The target is an Hsp20/alpha crystallin family protein from Haloglomus.

Target sequence: MTDPRHELELYREDDHYLVLAHIDAAPEDIDVKWVDGHLHVAAEHHHEGRTRVTHRDMTFPRAVDDGAITADYNESDDVLEIRLPIVGDRPQSRTVEVGRSE

Starting nanobody, numbered sequentially along its chain: DVQLVESGGGLVNPGGSLRLSCAASGRTDSIYAMGWFRQAPGKEREFVVAIAWNGRTTDAVSLEGRFTISRDNAKNTVYLQINSLRPEDTAVYYCASLSKRFIYPTPRASGYDYWGQGTLVTVSS

Modelled complex:
Amino acid sequence: MTDPRHELELYREDDHYLVLAHIDAAPEDIDVKWVDGHLHVAAEHHHEGRTRVTHRDMTFPRAVDDGAITADYNESDDVLEIRLPIVGDRPQSRTVEVGRSE
Amino acid sequence: DVQLVESGGGLVNPGGSLRLSCAASGRTDSIYAMGWFRQAPGKEREFVVAIAWNGRTTDAVSLEGRFTISRDNAKNTVYLQINSLRPEDTAVYYCASLSKRFIYPTPRASGYDYWGQGTLVTVSS
């Protein structure tokens, strides 16, 4: 049985995690929060006059600096990009660029 | 145009190691990053790892650090070192190149401009 983890994809960009969330919702209807070591992504889906709420959560192999999490919506690919800095990694001079792709 | 040629695929035993190579030719001065994807029979193509010419890397966390990319800029070549091979690593491995300058190479296949023909890795079971 295939786990729907494909809805949240996890990558590492040297000193931070990159989470890709494929969400069919407007960015203003997406809520991202960090609770007790879990990243939570919730969204309201408006379809044919109905509203449905979805929720996904994820944990990470290494500790995350939860005060520095960023989220950016990539409109070309309809994907939410969440970057989570890893605690204890050596600082870099440049770490994150807000992605905007066509 | 950029041409990418993979080599080094073959049959290996579980627990073994393999090193793949990807040589770029043509307009190699336009290449910002190179990376590896794989496609197992009946599955979607998935990202493995990529490296940009500024040295930054992006890798798939699910592969548990068993896949290491390195590059030789003088030869316009990247390598994929695969350790602790498992039967589920059986796939066609594709090299891809990207000219768009992100801070980190994208894990999304749609972001890559040129692709090799692939090299088959078979892990015996």
């Amino acid at each position: 049985m295939t786990d729907p983890r494909h809805e949240l994809e996890l990558y590492r960009e040297d000193d931070h995690y990159l989470v890709l969330a494929h969400i069919d919702a407007a960015p203003e209807d997406i809520d991202v929060k960090w609770v007790d070591g879990h990243l939570h992504v919730a969204a309201e889906h408006h379809h044919e006059g109905r509203t449905r709420v979805t929720h996904r959560d994820m944990t990470f192999p290494r500790a995350v600096d939860d005060g520095a999490i960023t989220a950016d919506y990539n409109e070309s690919d309809d994907v939410l990009e969440i970057r989570l800095p890893i605690v204890g990694d050596r600082p870099q001079s440049r770490t994150v660029e807000v992605g905007r792709s066509e | 145009d950029v041409q990418l040629v993979e080599s080094g695929g073959g049959l290996v035993n579980p627990g073994g190691s393999l090193r793949l190579s990807c040589a770029a030719s043509g307009r190699t001065d336009s290449i910002y990053a190179m990376g590896w994807f794989r496609q197992a029979p009946g599955k979607e193509r998935e990202f493995v790892v990529a490296i940009a010419w500024n040295g930054r890397t992006t890798d798939a966390v699910s592969l548990e650090g068993r896949f290491t990319i390195s590059r030789d800029n003088a030869k316009n070549t990247v390598y994929l070192q695969i350790n602790s091979l498992r039967p589920e690593d059986t796939a066609v491995y594709y090299c891809a190149s990207l000219s768009k300058r992100f801070i980190y190479p994208t894990p999304r296949a749609s972001g890559y401009d040129y692709w090799g023909q692939g090299t088959l890795v078979t892990v015996s079971s």

All structures and binding changes described here are computed predictions, not measurements.

## Trial 1: F102Y and R108W

F102Y and R108W are predicted to make the nanobody bind worse. In CDR3, R108 rests against target L20 and forms salt bridges with target D77 and E81. Tryptophan keeps the leucine contact and reaches target H22, but cannot pair with the acids, a likely cause of the decline. Elsewhere, contacts with target L10, Y11 and L18 are lost. Neither residue at binder position 102 steadily touches the target, and the start remains the running best.

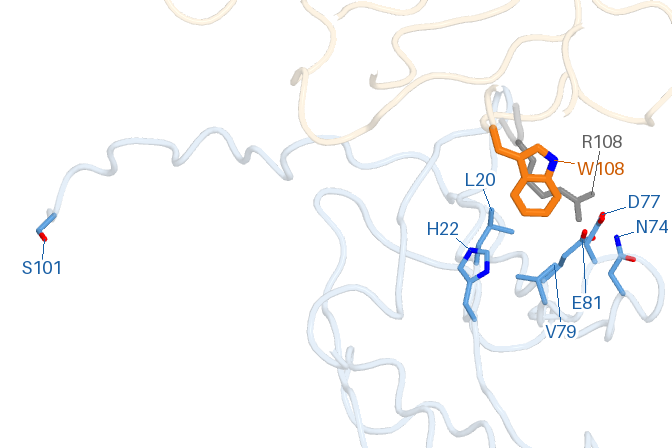
R108W near target L20, H22, D77 and E81, with the old side chain gray, the new one orange and target residues blue. Throughout, dashed lines are the polar contacts of just the one model drawn; only those that persist from model to model count as bonds in the text.

## Trial 2: Y104F and R108D

The predicted binding change for Y104F with R108D is a large decrease. Y104, in CDR3, lies against target E13, D14 and H16, and phenylalanine removes its hydroxyl from this polar patch. D108 would bring a negative charge toward target D77 and E81. Repulsion is plausible, but the variant has no reliable pose to confirm it.

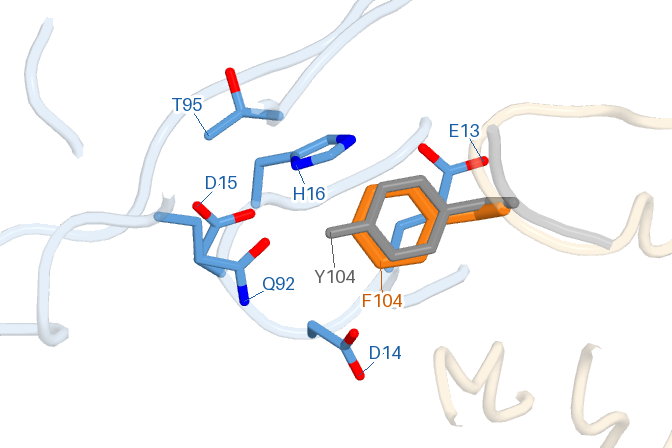
Y104F overlaid on the earlier pose, near target E13, D14 and H16.

## Trial 3: Y32N and F102G

Y32N and F102G leave predicted binding basically where it is. Neither position, in CDR1 and CDR3 respectively, holds a steady target contact before or after, which probably explains why both rings can go. The substitutions are not kept.

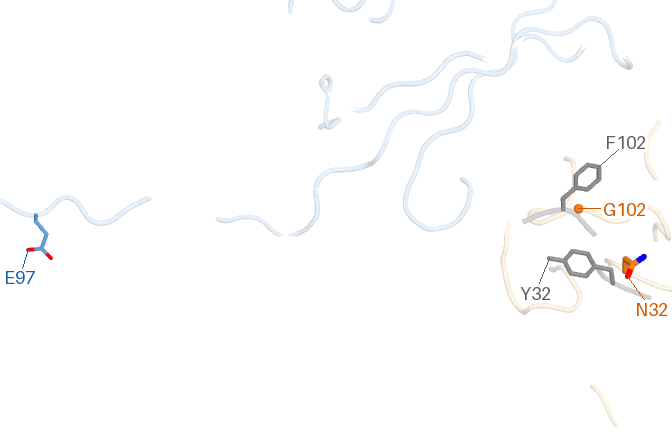
F102G and Y32N, shown with target E97.

## Trial 4: T57P and K100E

T57P with K100E is expected to give a far poorer binder than the running best. T57, in CDR2, hydrogen-bonds to target D14, including backbone to backbone. Proline lacks an amide hydrogen and restricts the backbone, so it may disrupt this pairing. Binder K100 has no steady contact, though reversing its charge could also matter. The variant cannot be placed confidently.

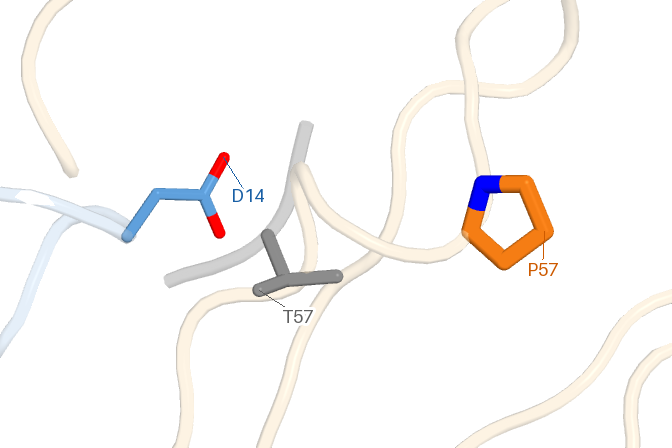
T57P overlaid on the earlier pose, beside target D14.

## Trial 5: T57K and T58Q

T57K and T58Q make the modelled nanobody bind much worse. T57 bonds to target D14, while T58 sits against target E13. Lysine might seem suited to these acids, yet no dependable pose emerges. Short, branched threonines may support the local backbone better than long, flexible side chains.

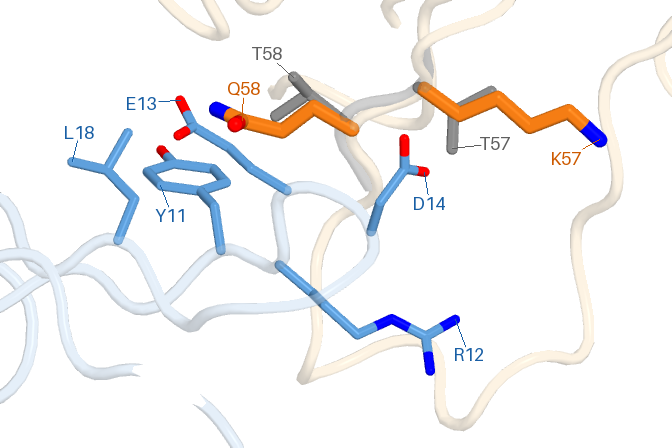
T57K and T58Q on the earlier pose, near target R12, E13 and D14.

## Trial 6: R56I and Y104F

For R56I with Y104F, the computed change is a steep drop in binding. R56, in CDR2, only grazes target D14, whereas Y104 lies against it. Removing both a positive charge and a hydroxyl may leave this acidic patch poorly matched, but the variant's placement is too uncertain to tell.

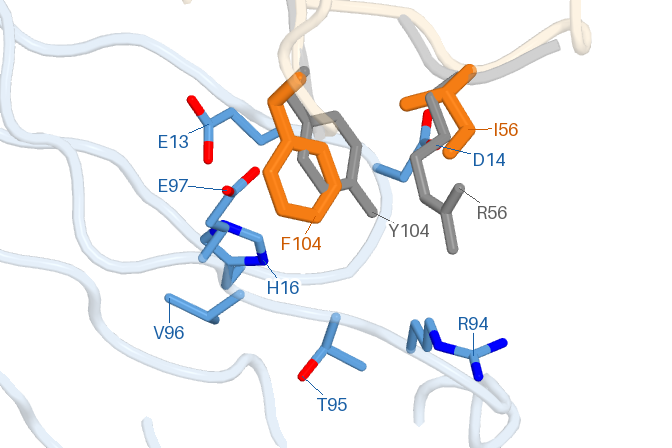
Y104F and R56I on the earlier pose, near target E13, D14 and H16.

## Trial 7: T57I and Y104D

T57I and Y104D push predicted binding sharply downward. I57 retains only part of threonine's hydrogen bonding to target D14. D104 gives up the ring's contacts with target D14 and H16 and sits close to target E13, where like charges probably repel. New contacts from binder R56 to target D14 and binder S110 to target D77 do not make up the loss.

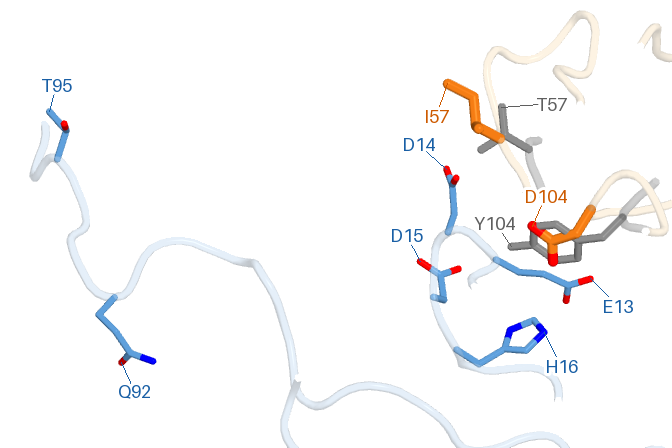
Y104D and T57I near target E13, D14 and H16.

## Trial 8: T58Y and R108Q

With T58Y and R108Q, predicted binding falls far below the running best. Tyrosine adds bulk where T58 meets target E13, and neutral glutamine cannot reproduce the salt bridges to target D77 and E81. Either could be responsible, and there is no trustworthy pose to inspect.

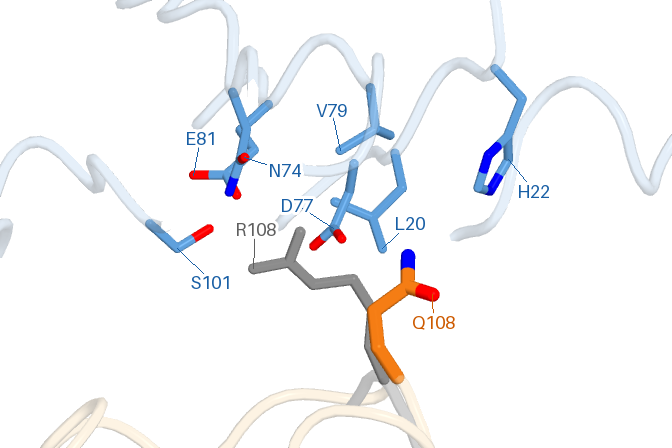
R108Q on the earlier pose, near target L20, D77 and E81.

## Trial 9: D59P and R108S

D59P and R108S are predicted to make the nanobody bind much worse. D59, in CDR2, shares a backbone hydrogen bond with R12 on a target strand, an arrangement proline generally suits poorly. S108 removes the charge facing target D77 and E81. Both patches may suffer, although the bound geometry is unresolved.

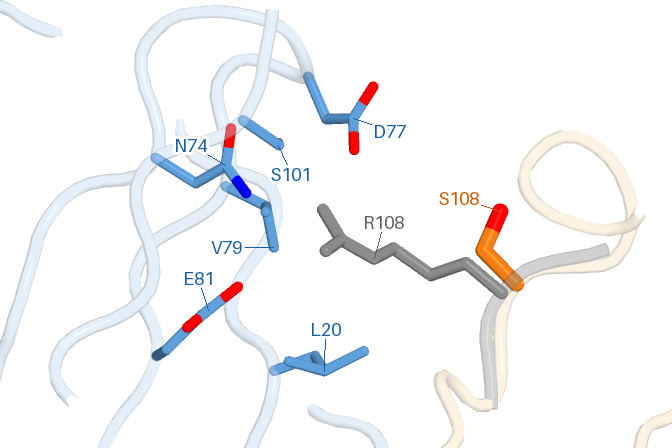
R108S on the earlier pose, near target L20, D77 and E81.

## Trial 10: R108M and G111R

The computed binding change for R108M with G111R is an increase. M108 loses arginine's salt bridges and its contact with target L20, and rests against target D77. Further along CDR3, R111 forms a salt bridge with that same aspartate, where glycine has no steady contact. The positive charge thus appears to relocate, though neither substitution is tested alone. Both enter the running best.

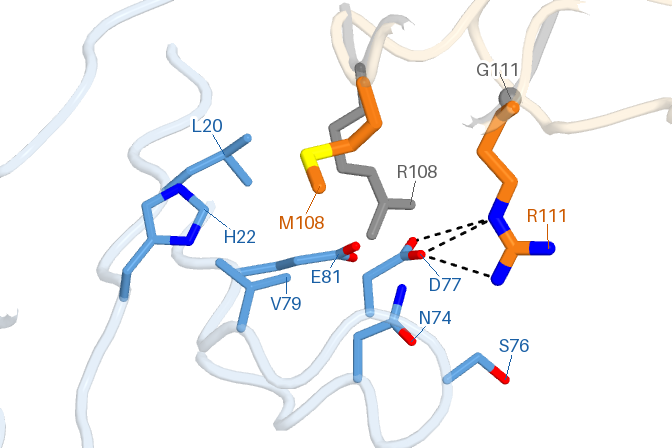
R108M and G111R near target L20, S76, D77 and E81.

## Trial 11: T57R and S110K

T57R and S110K move predicted binding essentially nowhere. R57 loses threonine's hydrogen bonds and only brushes target R12, E13 and D14. K110, unlike the serine it replaces, lies against target D77 and forms a salt bridge. The gain may offset the loss, and neither substitution is kept.

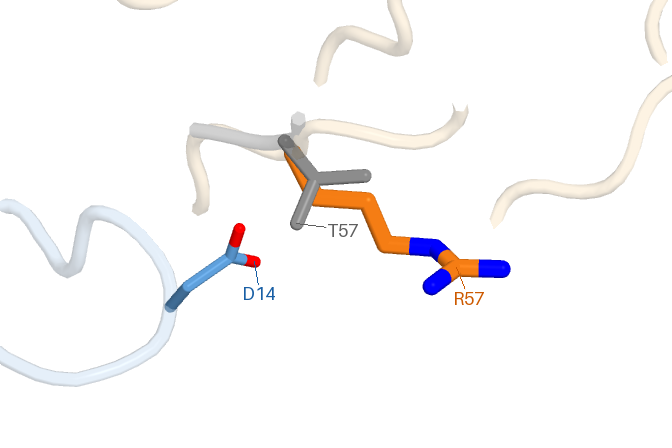
T57R beside target D14.

## Trial 12: P107Y and R111H

P107Y with R111H is expected to give a much weaker binder than the running best. Y107, in CDR3, keeps proline's contacts with target Y11 and L18 and adds target L20. However, the pose shifts, and binder Y104 loses a hydrogen bond to target D14. H111, probably neutral, trades the salt bridge with target D77 for a glancing contact. Added bulk and lost charge could both contribute.

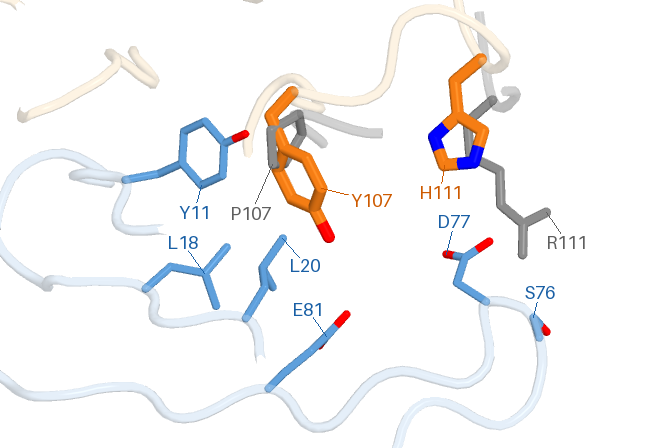
P107Y and R111H near target Y11, L18, L20 and D77.

## Trial 13: D59S and P107V

D59S and P107V make the modelled nanobody bind better. S59 preserves the backbone bond to target R12, while V107 stays against target Y11 and releases target L18. Binder T57 loses a hydrogen bond to target D14 but keeps those involving backbone. Framework E64 gains a salt bridge with target R12, perhaps because removing the binder's aspartate frees that arginine for another acid. Both substitutions are carried forward.

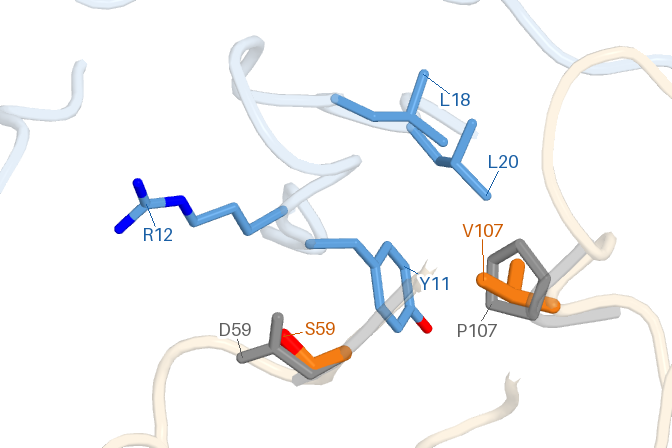
P107V and D59S near target Y11, R12 and L18.

## Trial 14: G55Y and T57W

For G55Y with T57W, the predicted change in binding is a decrease. W57 keeps the backbone pairing with target D14 and lies against target R12 and D14, but loses threonine's other backbone bond. Binder position 55 has no steady contact either way. The lost bond may matter, as may the flexibility glycine gives CDR2.

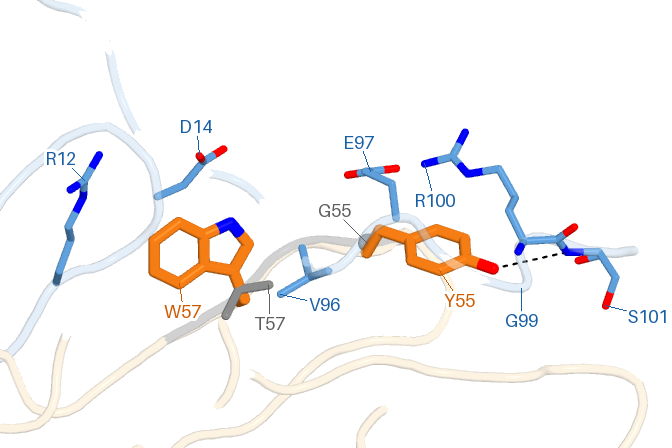
T57W and G55Y near target R12 and D14, with the old binder laid onto the new pose.

## Trial 15: S59F and M108Y

S59F and M108Y push computed binding downward. F59 retains the backbone bond to target R12. Y108 keeps methionine's contact with target D77, adds target L20 and V79, and hydrogen-bonds to target E81. These richer contacts do not explain the decline.

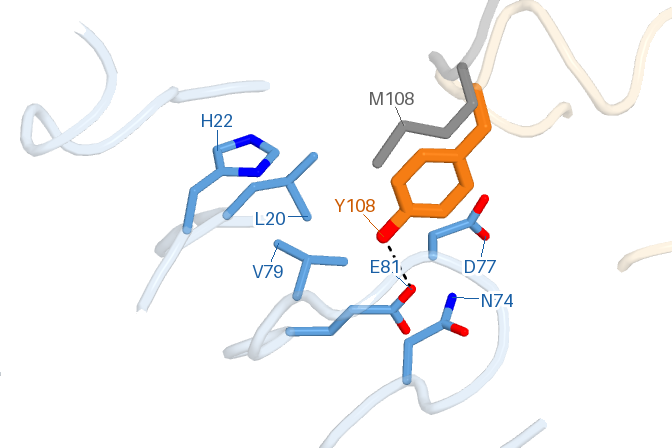
M108Y near target L20, D77, V79 and E81.

## Trial 16: S59L and V107T

With S59L and V107T, expected binding is far poorer than for the running best. Leucine adds bulk beside the backbone bond to target R12. Threonine resembles valine in shape but brings a hydroxyl to the contact with target Y11. Crowding or misplaced polarity might be the cause, but no convincing pose is found.

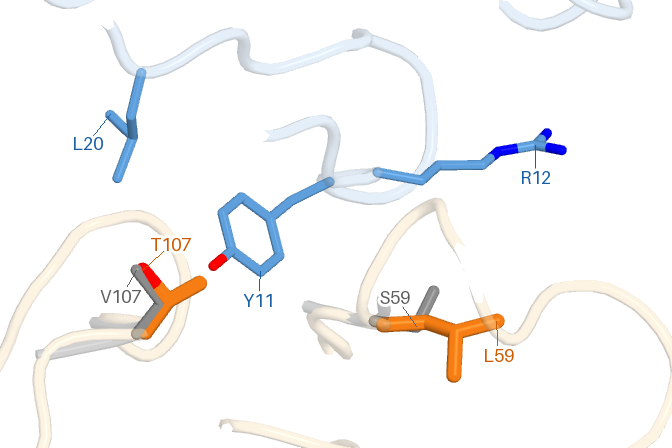
V107T and S59L on the earlier pose, near target Y11, R12 and L20.

## Trial 17: S59F and Y104D

S59F and Y104D are predicted to make the nanobody bind far worse. Aspartate replaces the ring lying against target E13 and D14 with a like charge, and the variant has no reliable placement. Because F59 can keep its bond to target R12, as in trial 15, Y104D is the likelier cause.

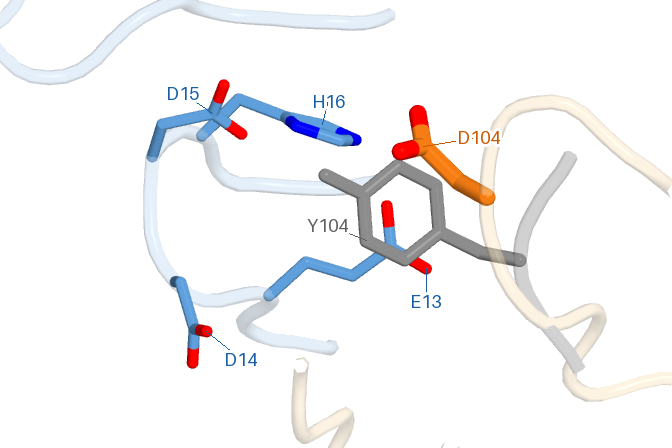
Y104D near target E13, D14, D15 and H16.

## The final design

The overall best comes from trial 13. It carries D59S, P107V, R108M and G111R, has a confidently modelled interface, and is predicted to bind far better than the start.

Final sequence: DVQLVESGGGLVNPGGSLRLSCAASGRTDSIYAMGWFRQAPGKEREFVVAIAWNGRTTSAVSLEGRFTISRDNAKNTVYLQINSLRPEDTAVYYCASLSKRFIYPTVMASRYDYWGQGTLVTVSS

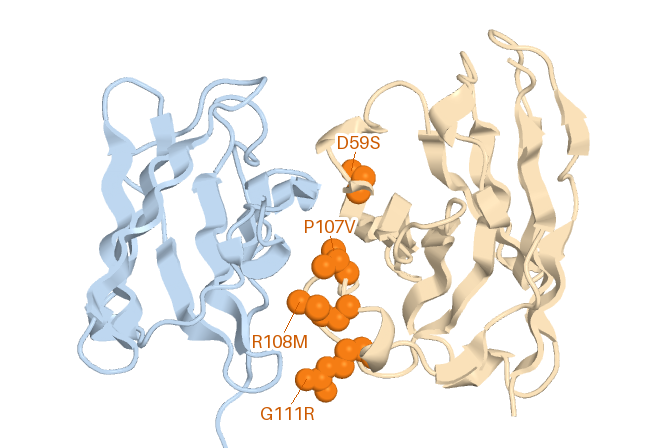
The final complex, with the target pale blue, the binder pale orange and side chains that differ from the start as orange spheres.

## What this target wants

The predictions favor backbone pairing along the target's L10 to D14 stretch: binder V61 with target L10, S59 with target R12, and T57 with target D14. Threonine at binder positions 57 and 58 and a small serine at 59 suit this segment. Nonpolar binder residues F47, A60, V61 and V107 surround target Y11, and binder E64 pairs with target R12.

In CDR3, the predictions favor tyrosine at 104 against target E13 and D14, and methionine at 108 together with arginine at 111 against target D77.

Because the substitutions come in pairs, individual preferences remain inferences. On the binder, the predictions disfavor proline at 57 or 59, bulky residues at 58 or 59, phenylalanine or aspartate at 104, tyrosine or threonine at 107, and aromatic rings at 108. They also consistently disfavor leaving target D77 without a positively charged partner.